Substitutions in a minibinder against a cyclophilin-like protein

The target is a cyclophilin-like domain-containing protein from Paenibacillus.

Target sequence: MQITVQSNENTIVFELNNSRAVKDLINQLPIFIEVQNYSDNEKIFYPPQPLDTSDAPEATGSFGSLAYYAPWDDVVMLYGSFRPSPGSGLYELGHAISGSENIRNLTGTIKVSSGQ

Starting minibinder sequence: ESEMEKTLRAIRELIEKYEKKKISPKLRKKLEKLKQALKDFEEAGGKYERLYAGLVENFKRFAWAGEQEDKEQAAAANN

This is the structural model for those sequences.
Amino acid sequence: MQITVQSNENTIVFELNNSRAVKDLINQLPIFIEVQNYSDNEKIFYPPQPLDTSDAPEATGSFGSLAYYAPWDDVVMLYGSFRPSPGSGLYELGHAISGSENIRNLTGTIKVSSGQ
Amino acid sequence: ESEMEKTLRAIRELIEKYEKKKISPKLRKKLEKLKQALKDFEEAGGKYERLYAGLVENFKRFAWAGEQEDKEQAAAANN
């Protein structure tokens, strides 16, 4: 199950897991939405509806991860590495299979769409 | 004073700072999430490593969001 994130010339493809959170995200696509920064290692966006993380694995903190920060209801595209502690509120949705080097360059309005 | 005690003090001070301010509804919602994470940790007696991890992550994210909003407000006041 894949999604594509696009901003002008920047394209990233993520392979997603089989969690309810991923199904909730896919059911809201396609969307055009503003990408924002968190710190110096995340690009984030706020899906129109929150995701159910009840069966989602803890975030890995790996470069190229697609994650979700449940307290803020934002999807996270990680372009740096860290080690989130269990219980942090960060959940893994998937990982980039192409274009992860472009995550840091995402700005403005992005298109998020499913490839099924 | 332990690192956890220093962090908890910083968290309480940050909450107090933004409780007093006029802040955006979006930032207010994030502040309420941080307050709830602190409440959950304190009610568990501070014994649960997972609750502490959640509190610390919430604290870091709110602190960043607050700094961004402060910078935006300062820039608007100078124009």
């Amino acid at each position: 199950m894949q999604i594509t994130v696009q901003s002008n010339e920047n394209t990233i493809v993520f392979e997603l897991n089989n969690s309810r959170a991923v199904k909730d995200l896919i059911n809201q696509l396609p969307i055009f939405i503003e990408v924002q920064n968190y710190s110096d290692n995340e690009k984030i966006f706020y899906p129109p509806q929150p995701l159910d993380t009840s069966d989602a694995p803890e975030a890995t903190g790996s470069f190229g991860s697609l994650a979700y920060y449940a307290p803020w209801d934002d999807v996270v595209m990680l372009y740096g590495s860290f080690r989130p502690s269990p219980g942090s509120g960060l959940y893994e949705l998937g990982h980039a299979i192409s274009g992860s080097e472009n995550i840091r360059n995402l700005t403005g309005t992005i298109k998020v769409s499913s490839g099924q | 004073e332990s690192e956890m005690e220093k962090t908890l003090r910083a968290i309480r001070e940050l909450i107090e700072k933004y409780e007093k301010k006029k802040i955006s509804p979006k930032l207010r919602k994030k502040l309420e999430k941080l307050k709830q994470a602190l409440k959950d940790f304190e009610e568990a007696g501070g014994k649960y490593e997972r609750l502490y991890a959640g509190l610390v992550e919430n604290f870091k994210r709110f602190a960043w969001a607050g700094e961004q909003e402060d910078k935006e407000q300062a820039a608007a006041a100078n124009n």

All structures and binding effects described here are computed, and it would take experiments to confirm them.

The first design makes the substitutions R61A + A65G in the binder's third helix, and predicted binding is reduced. In the starting binder, R61 forms a salt bridge with the target's E42 and lies against its Y38, Y69 and W72, while A65 also touches W72. With both side chains cut back, the binder has no reliable placement on the target. Losing the arginine's charge and reach is a plausible cause, but glycine also tends to destabilize helices, and this pair cannot separate the two effects.

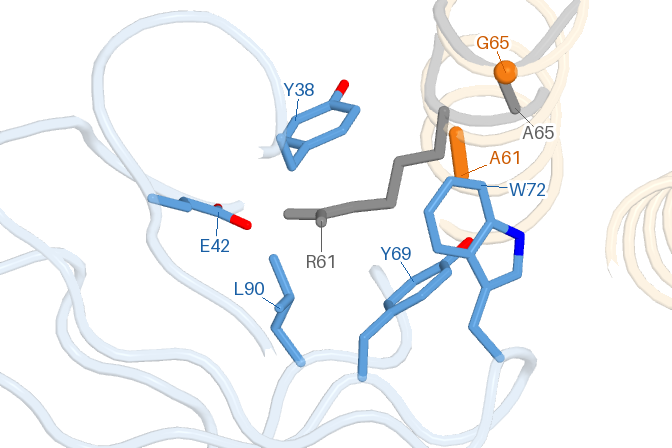
R61A + A65G overlaid on the starting pose, with old side chains in gray, new ones in orange, and target residues including Y38, E42, Y69 and W72 in blue. The close-ups each come from a single predicted structure, whose polar contacts are dashed; the text counts only contacts that most of the models share.

A65F, also made in the starting binder, is predicted to be beneficial. Where alanine reaches only the target's W72, phenylalanine meets both W72 and Y38, and the binder's K33 and N58 gain contacts with W72 as well. A large nonpolar ring probably fills space beside these two aromatic residues that a methyl group leaves open. This becomes the best design so far.

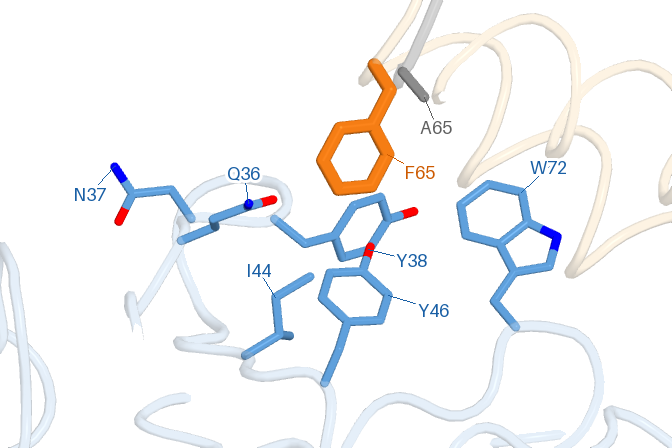
A65F with target residues including Y38, I44 and W72.

Adding N58M improves predicted binding. The binder's asparagine rests against the target's W72 and hydrogen bonds to it. Methionine gives up that bond but lies across both P71 and W72 of the target, keeping the backbone hydrogen bond to Y69, and the binder's R61 now also reaches the target's L90. The proline and tryptophan rings seem to suit a flexible, nonpolar partner. N58M is carried forward with A65F.

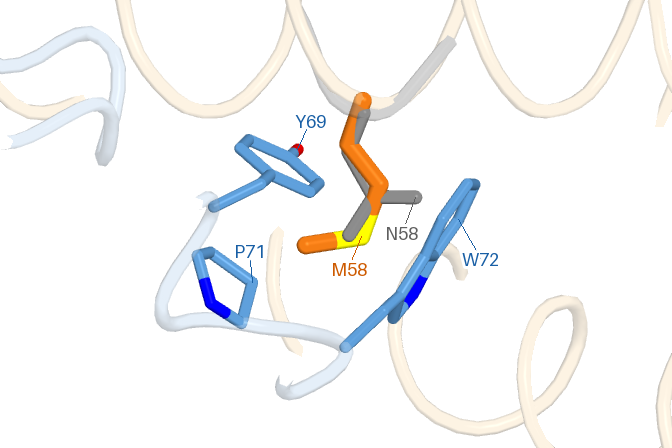
N58M beside the target's Y69, P71 and W72.

With K26M + W64Y, the binder is predicted to bind more weakly than the best design so far. Position 26, in the second helix, still touches the target's Y46, and position 64 still lies against its N37, Y38 and S39. Since the partners are the same, the contacts do not explain the result. Tyrosine may cover this patch less fully than tryptophan, or the lysine's charge may matter.

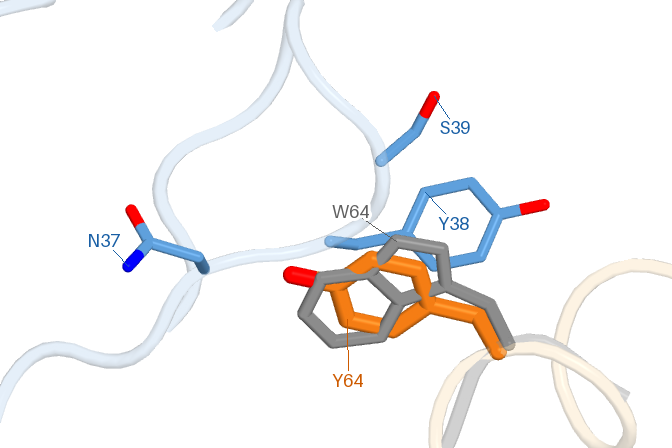
W64Y beside the target's N37, Y38 and S39.

The pair M58L + F65K is predicted to be deleterious. In the best design so far, F65 sits among the target's Y38, I44 and W72. Lysine keeps only W72 of these and adds a hydrogen bond to the target's Q36. Leucine at 58 retains the target's P71 but loses W72, as do the binder's K33 and F62, while R61 parts from the target's L90. The new polar contact appears to be a poor trade for so much packing, though either substitution could be responsible.

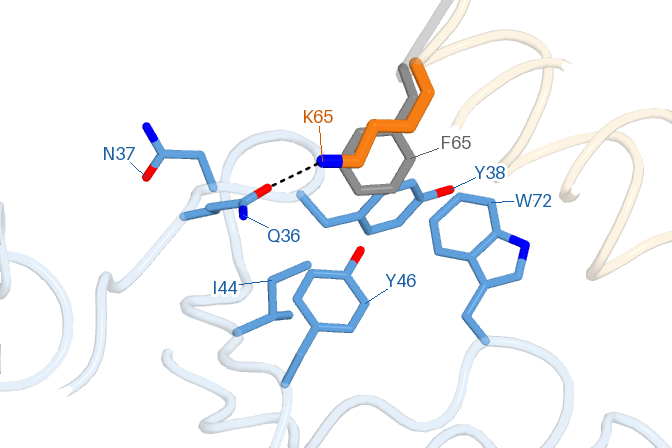
F65K with target residues including Q36, Y38, I44 and W72.

M58F on its own reduces predicted binding. Phenylalanine has the same target partners as methionine, Y69, P71 and W72, but the surrounding interface shifts. The hydrogen bonds from binder K30 to target Y46 and from binder G54 to target G87 disappear, while new contacts form, including a salt bridge from binder R61 to target D74. The rigid ring may force an adjustment that methionine avoids by bending. M58 stays.

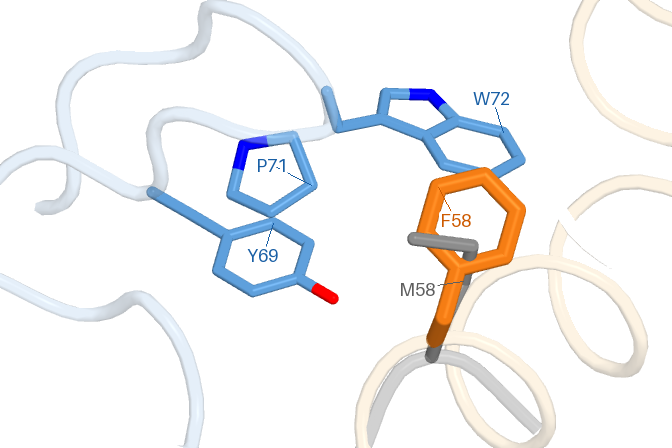
M58F beside the target's Y69, P71 and W72.

The next design, G54S, is predicted to be neutral. The binder's glycine makes a backbone-to-backbone hydrogen bond with G87 in a target loop, whereas serine only grazes the target's Y69, G87 and S88. There seems to be room for a small side chain here, but no advantage in having one, and glycine is retained.

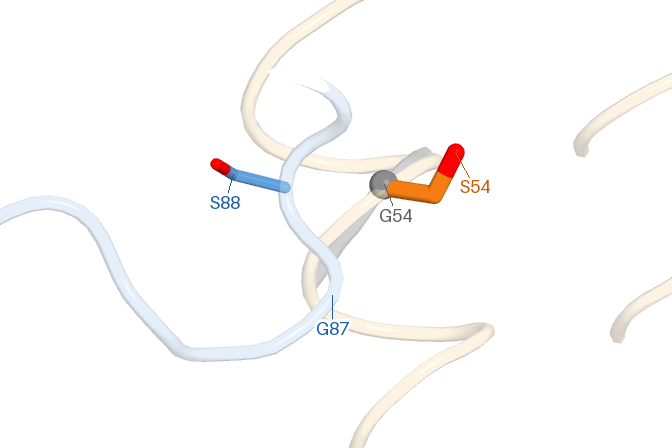
G54S next to the target's G87 and S88.

E57R gives a design that is predicted to bind more weakly. The binder's glutamate lies against the target's Y69, S88 and L90. Arginine trades L90 for F82 and forms a salt bridge with the target's E42. Meanwhile, binder R61 gains a salt bridge to target D74 but loses L90, and binder F65 loses target I44. A second arginine one helical turn from R61 may crowd or repel it, which would explain why extra salt bridges bring no net gain.

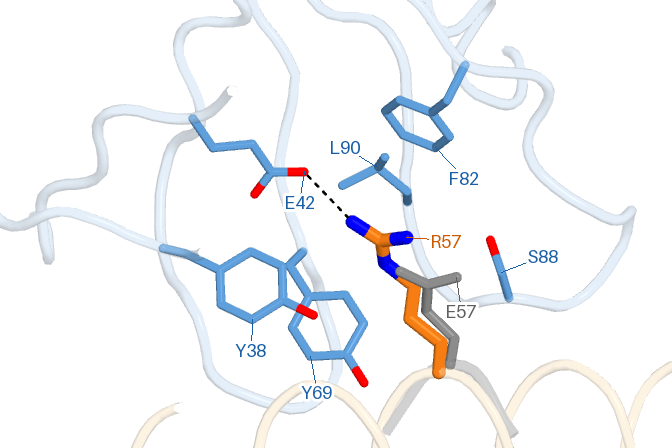
E57R with target residues including E42, Y69, F82, S88 and L90.

For R61Y + F62L, predicted binding is greatly reduced. The binder's R61 normally pairs with the target's E42 amid Y38, Y69, W72 and L90, and its neighbor F62 touches W72. The variant has no dependable bound structure from which to read new contacts. Tyrosine cannot replace the salt bridge, which is a likely cause, although the leucine may contribute.

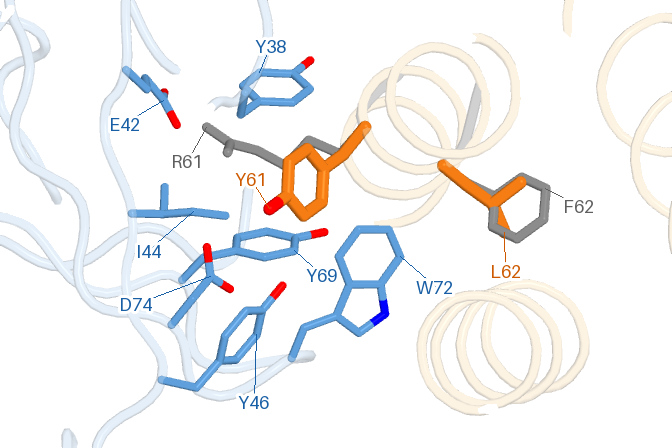
R61Y + F62L overlaid on the earlier design's pose, with target residues including Y38, E42, Y69 and W72.

The single substitution R61N is predicted to be strongly deleterious. The binder again cannot be placed with confidence, and this time position 61 alone accounts for it. Asparagine is short and uncharged, so it presumably can neither pair with the target's E42 nor stretch along the surrounding aromatic rings as arginine does.

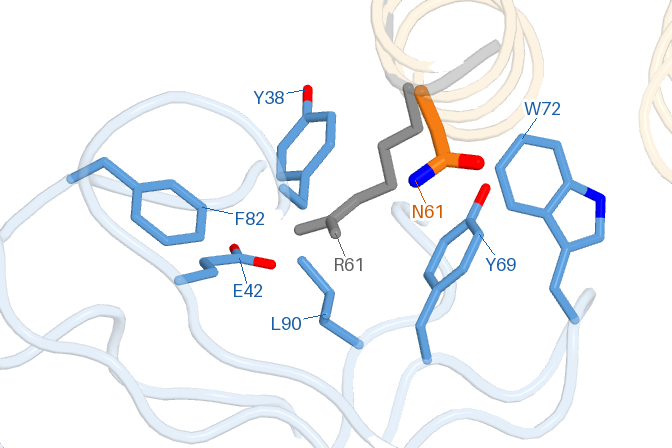
R61N overlaid on the earlier design's pose, with target residues including Y38, E42, Y69 and W72.

Combining K26Y + G54S leaves predicted binding essentially unchanged. The binder's K26 touches the target's Y46, while tyrosine there finds no lasting partner. Serine at 54 keeps the backbone hydrogen bond to the target's G87 in this model. Because G54S alone is also neutral, the contact at position 26 looks dispensable, which hints that W64Y was the costlier half of K26M + W64Y. Neither substitution is kept.

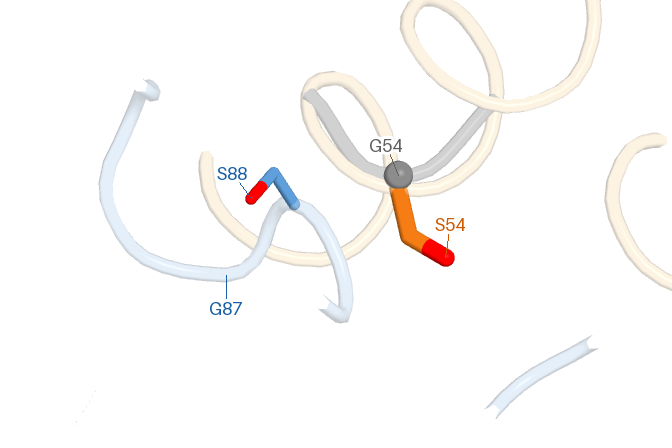
G54S, from the K26Y + G54S design, next to the target's G87 and S88.

R61Y + F65D is predicted to bind much more weakly. No clear binding arrangement emerges for it. The pair removes both the arginine that engages the target's E42 and the ring that rests on its Y38, I44 and W72. Aspartate is probably a poor match for that largely nonpolar patch, but its share is unknown, since the other design containing R61Y fares as badly.

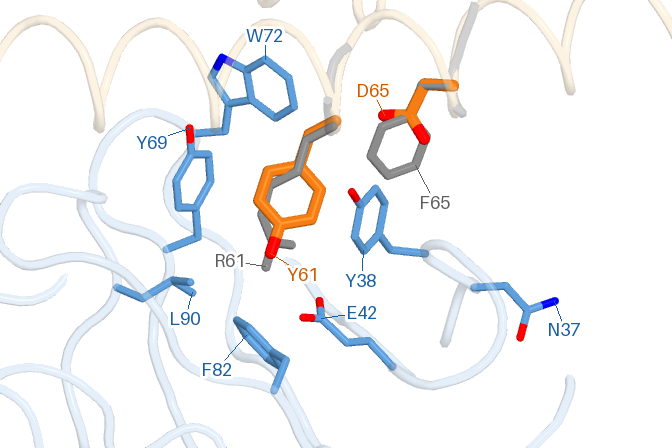
R61Y + F65D overlaid on the earlier design's pose, with target residues including Y38, E42, Y69 and W72.

With R61D, predicted binding falls sharply. Here too the position of the binder on the target is uncertain. In the earlier pose, aspartate would put a short, negatively charged side chain near the target's E42, likely replacing attraction with repulsion and giving up the arginine's packing.

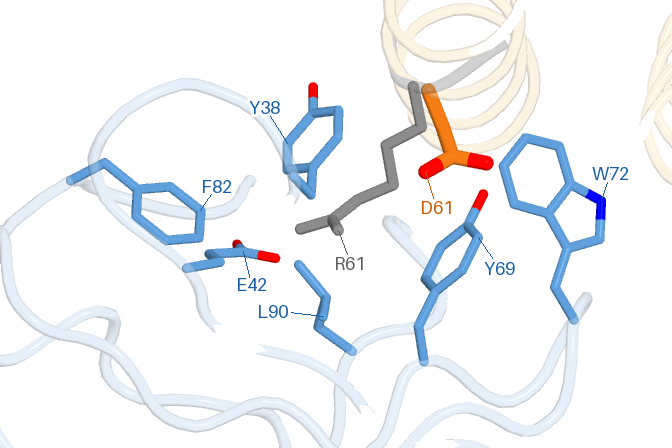
R61D overlaid on the earlier design's pose, with target residues including E42, Y69, W72 and L90.

In the binder's second helix, K30V is predicted to be highly deleterious. The lysine hydrogen bonds to the target's Y46 and lies against W72, and the valine variant yields no trustworthy pose. Lysine offers a long hydrocarbon stem with a polar tip, whereas valine is short, has no hydrogen-bonding side chain and is less comfortable in a helix. Any of these differences could contribute.

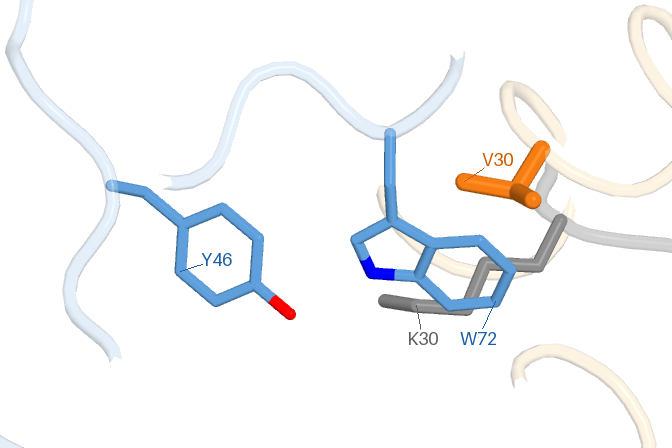
K30V overlaid on the earlier design's pose, beside the target's Y46 and W72.

Y48D + K71E gives a design that is predicted to bind much more tightly. Neither binder position, 48 in a loop or 71 in the third helix, makes a consistent target contact before or after. Elsewhere the changes are small: binder A53 gains the target's G87, while binder K33 and F65 lose their packing on target W72 and I44, respectively. These contacts do not account for the gain. Both substitutions make the binder more negative, so an effect on overall charge or on its own fold is possible. The two are carried forward together in the new best design so far.

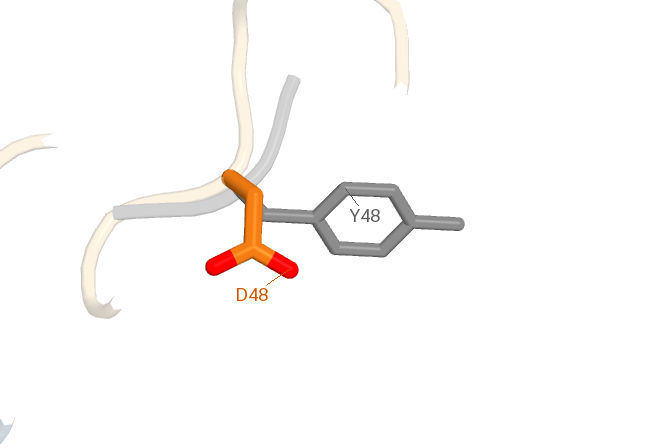
Y48D in the binder, with no target residue close enough to be drawn.

On this new background, R61M greatly reduces predicted binding. Methionine still lies against the target's Y38, Y69 and W72, but lacks the salt bridge to E42 and the contact with L90. The binder's K33 also loses its hydrogen bond to the backbone of target P71, and binder R50 no longer rests on target P86 and G87. Packing against the aromatic rings is apparently not enough at position 61.

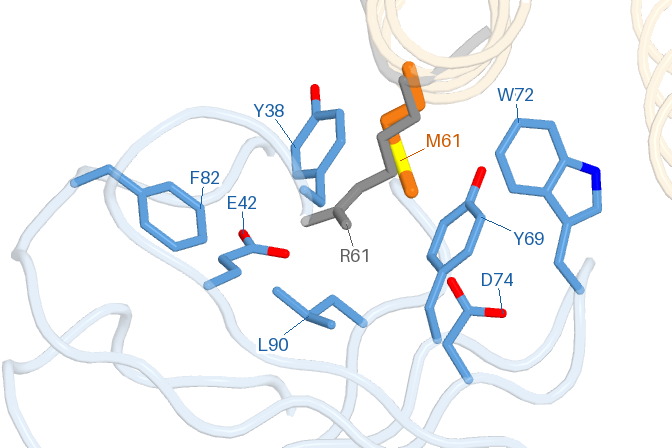
R61M with target residues including Y38, E42, Y69, W72 and L90.

R61Q is predicted to be strongly deleterious. Glutamine keeps the same three aromatic partners and adds a hydrogen bond to the target's W72, but it too loses E42 and L90. The binder's A53 and G54 lose their contacts with target G87, and binder E57 loses target L90. Together with the methionine result, this suggests that the site needs both the length and the positive charge of arginine.

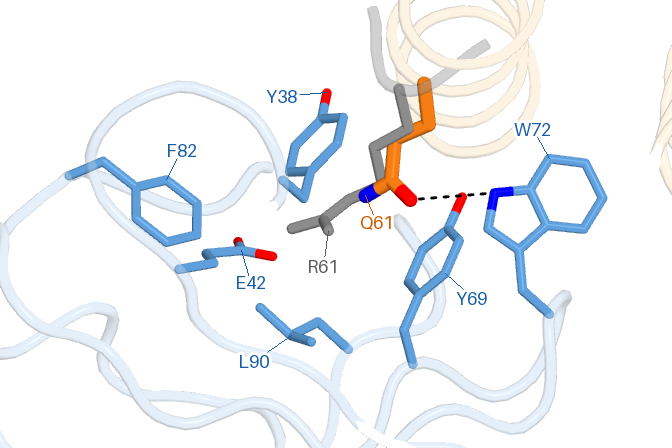
R61Q with target residues including Y38, E42, Y69, W72 and L90.

The best design overall carries Y48D + N58M + F65 in place of alanine + K71E, that is, Y48D + N58M + A65F + K71E. It is predicted to bind much more tightly than the starting binder, and its interface is modelled with confidence.

Final sequence: ESEMEKTLRAIRELIEKYEKKKISPKLRKKLEKLKQALKDFEEAGGKDERLYAGLVEMFKRFAWFGEQEDEEQAAAANN

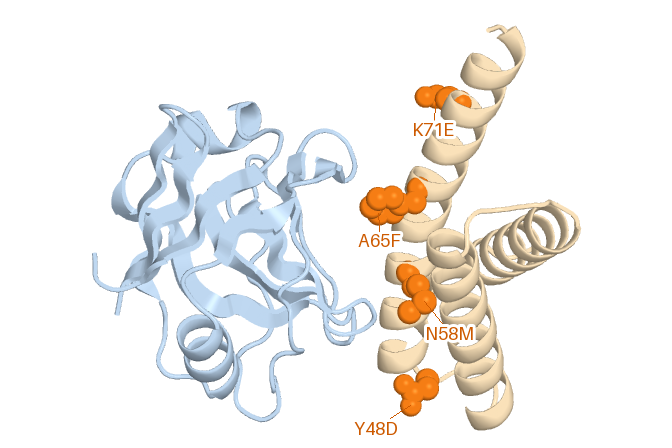
The final complex, with the target in pale blue, the binder in pale orange and the side chains that differ from the start as orange spheres.

The predictions favor a binder built around arginine at position 61, paired with the target's E42 and enclosed by its Y38, Y69, W72 and L90. They also favor lysine at binder position 30, spanning the target's Y46 and W72. Around that same tryptophan, the preferred binder residues are a flexible, nonpolar methionine at 58 and an aromatic phenylalanine at 65, with F62 alongside and W64 covering the target's N37 to S39.

The rest of the modelled interface comes from the binder's K33, bonded to the backbone of target P71, its R50, paired with target E58, and its A53, G54 and E57 along the target's G87 and S88 loop. A small residue, glycine or serine, suits position 54. Away from the interface, the binder's D48 and E71 are favored as a pair, for reasons that remain unclear.

The predictions argue most strongly against replacing the binder's R61 or putting valine at 30. They also disfavor phenylalanine at 58, a second arginine at 57 and, on the weaker evidence of paired substitutions, a charged residue at 65 or tyrosine at 64.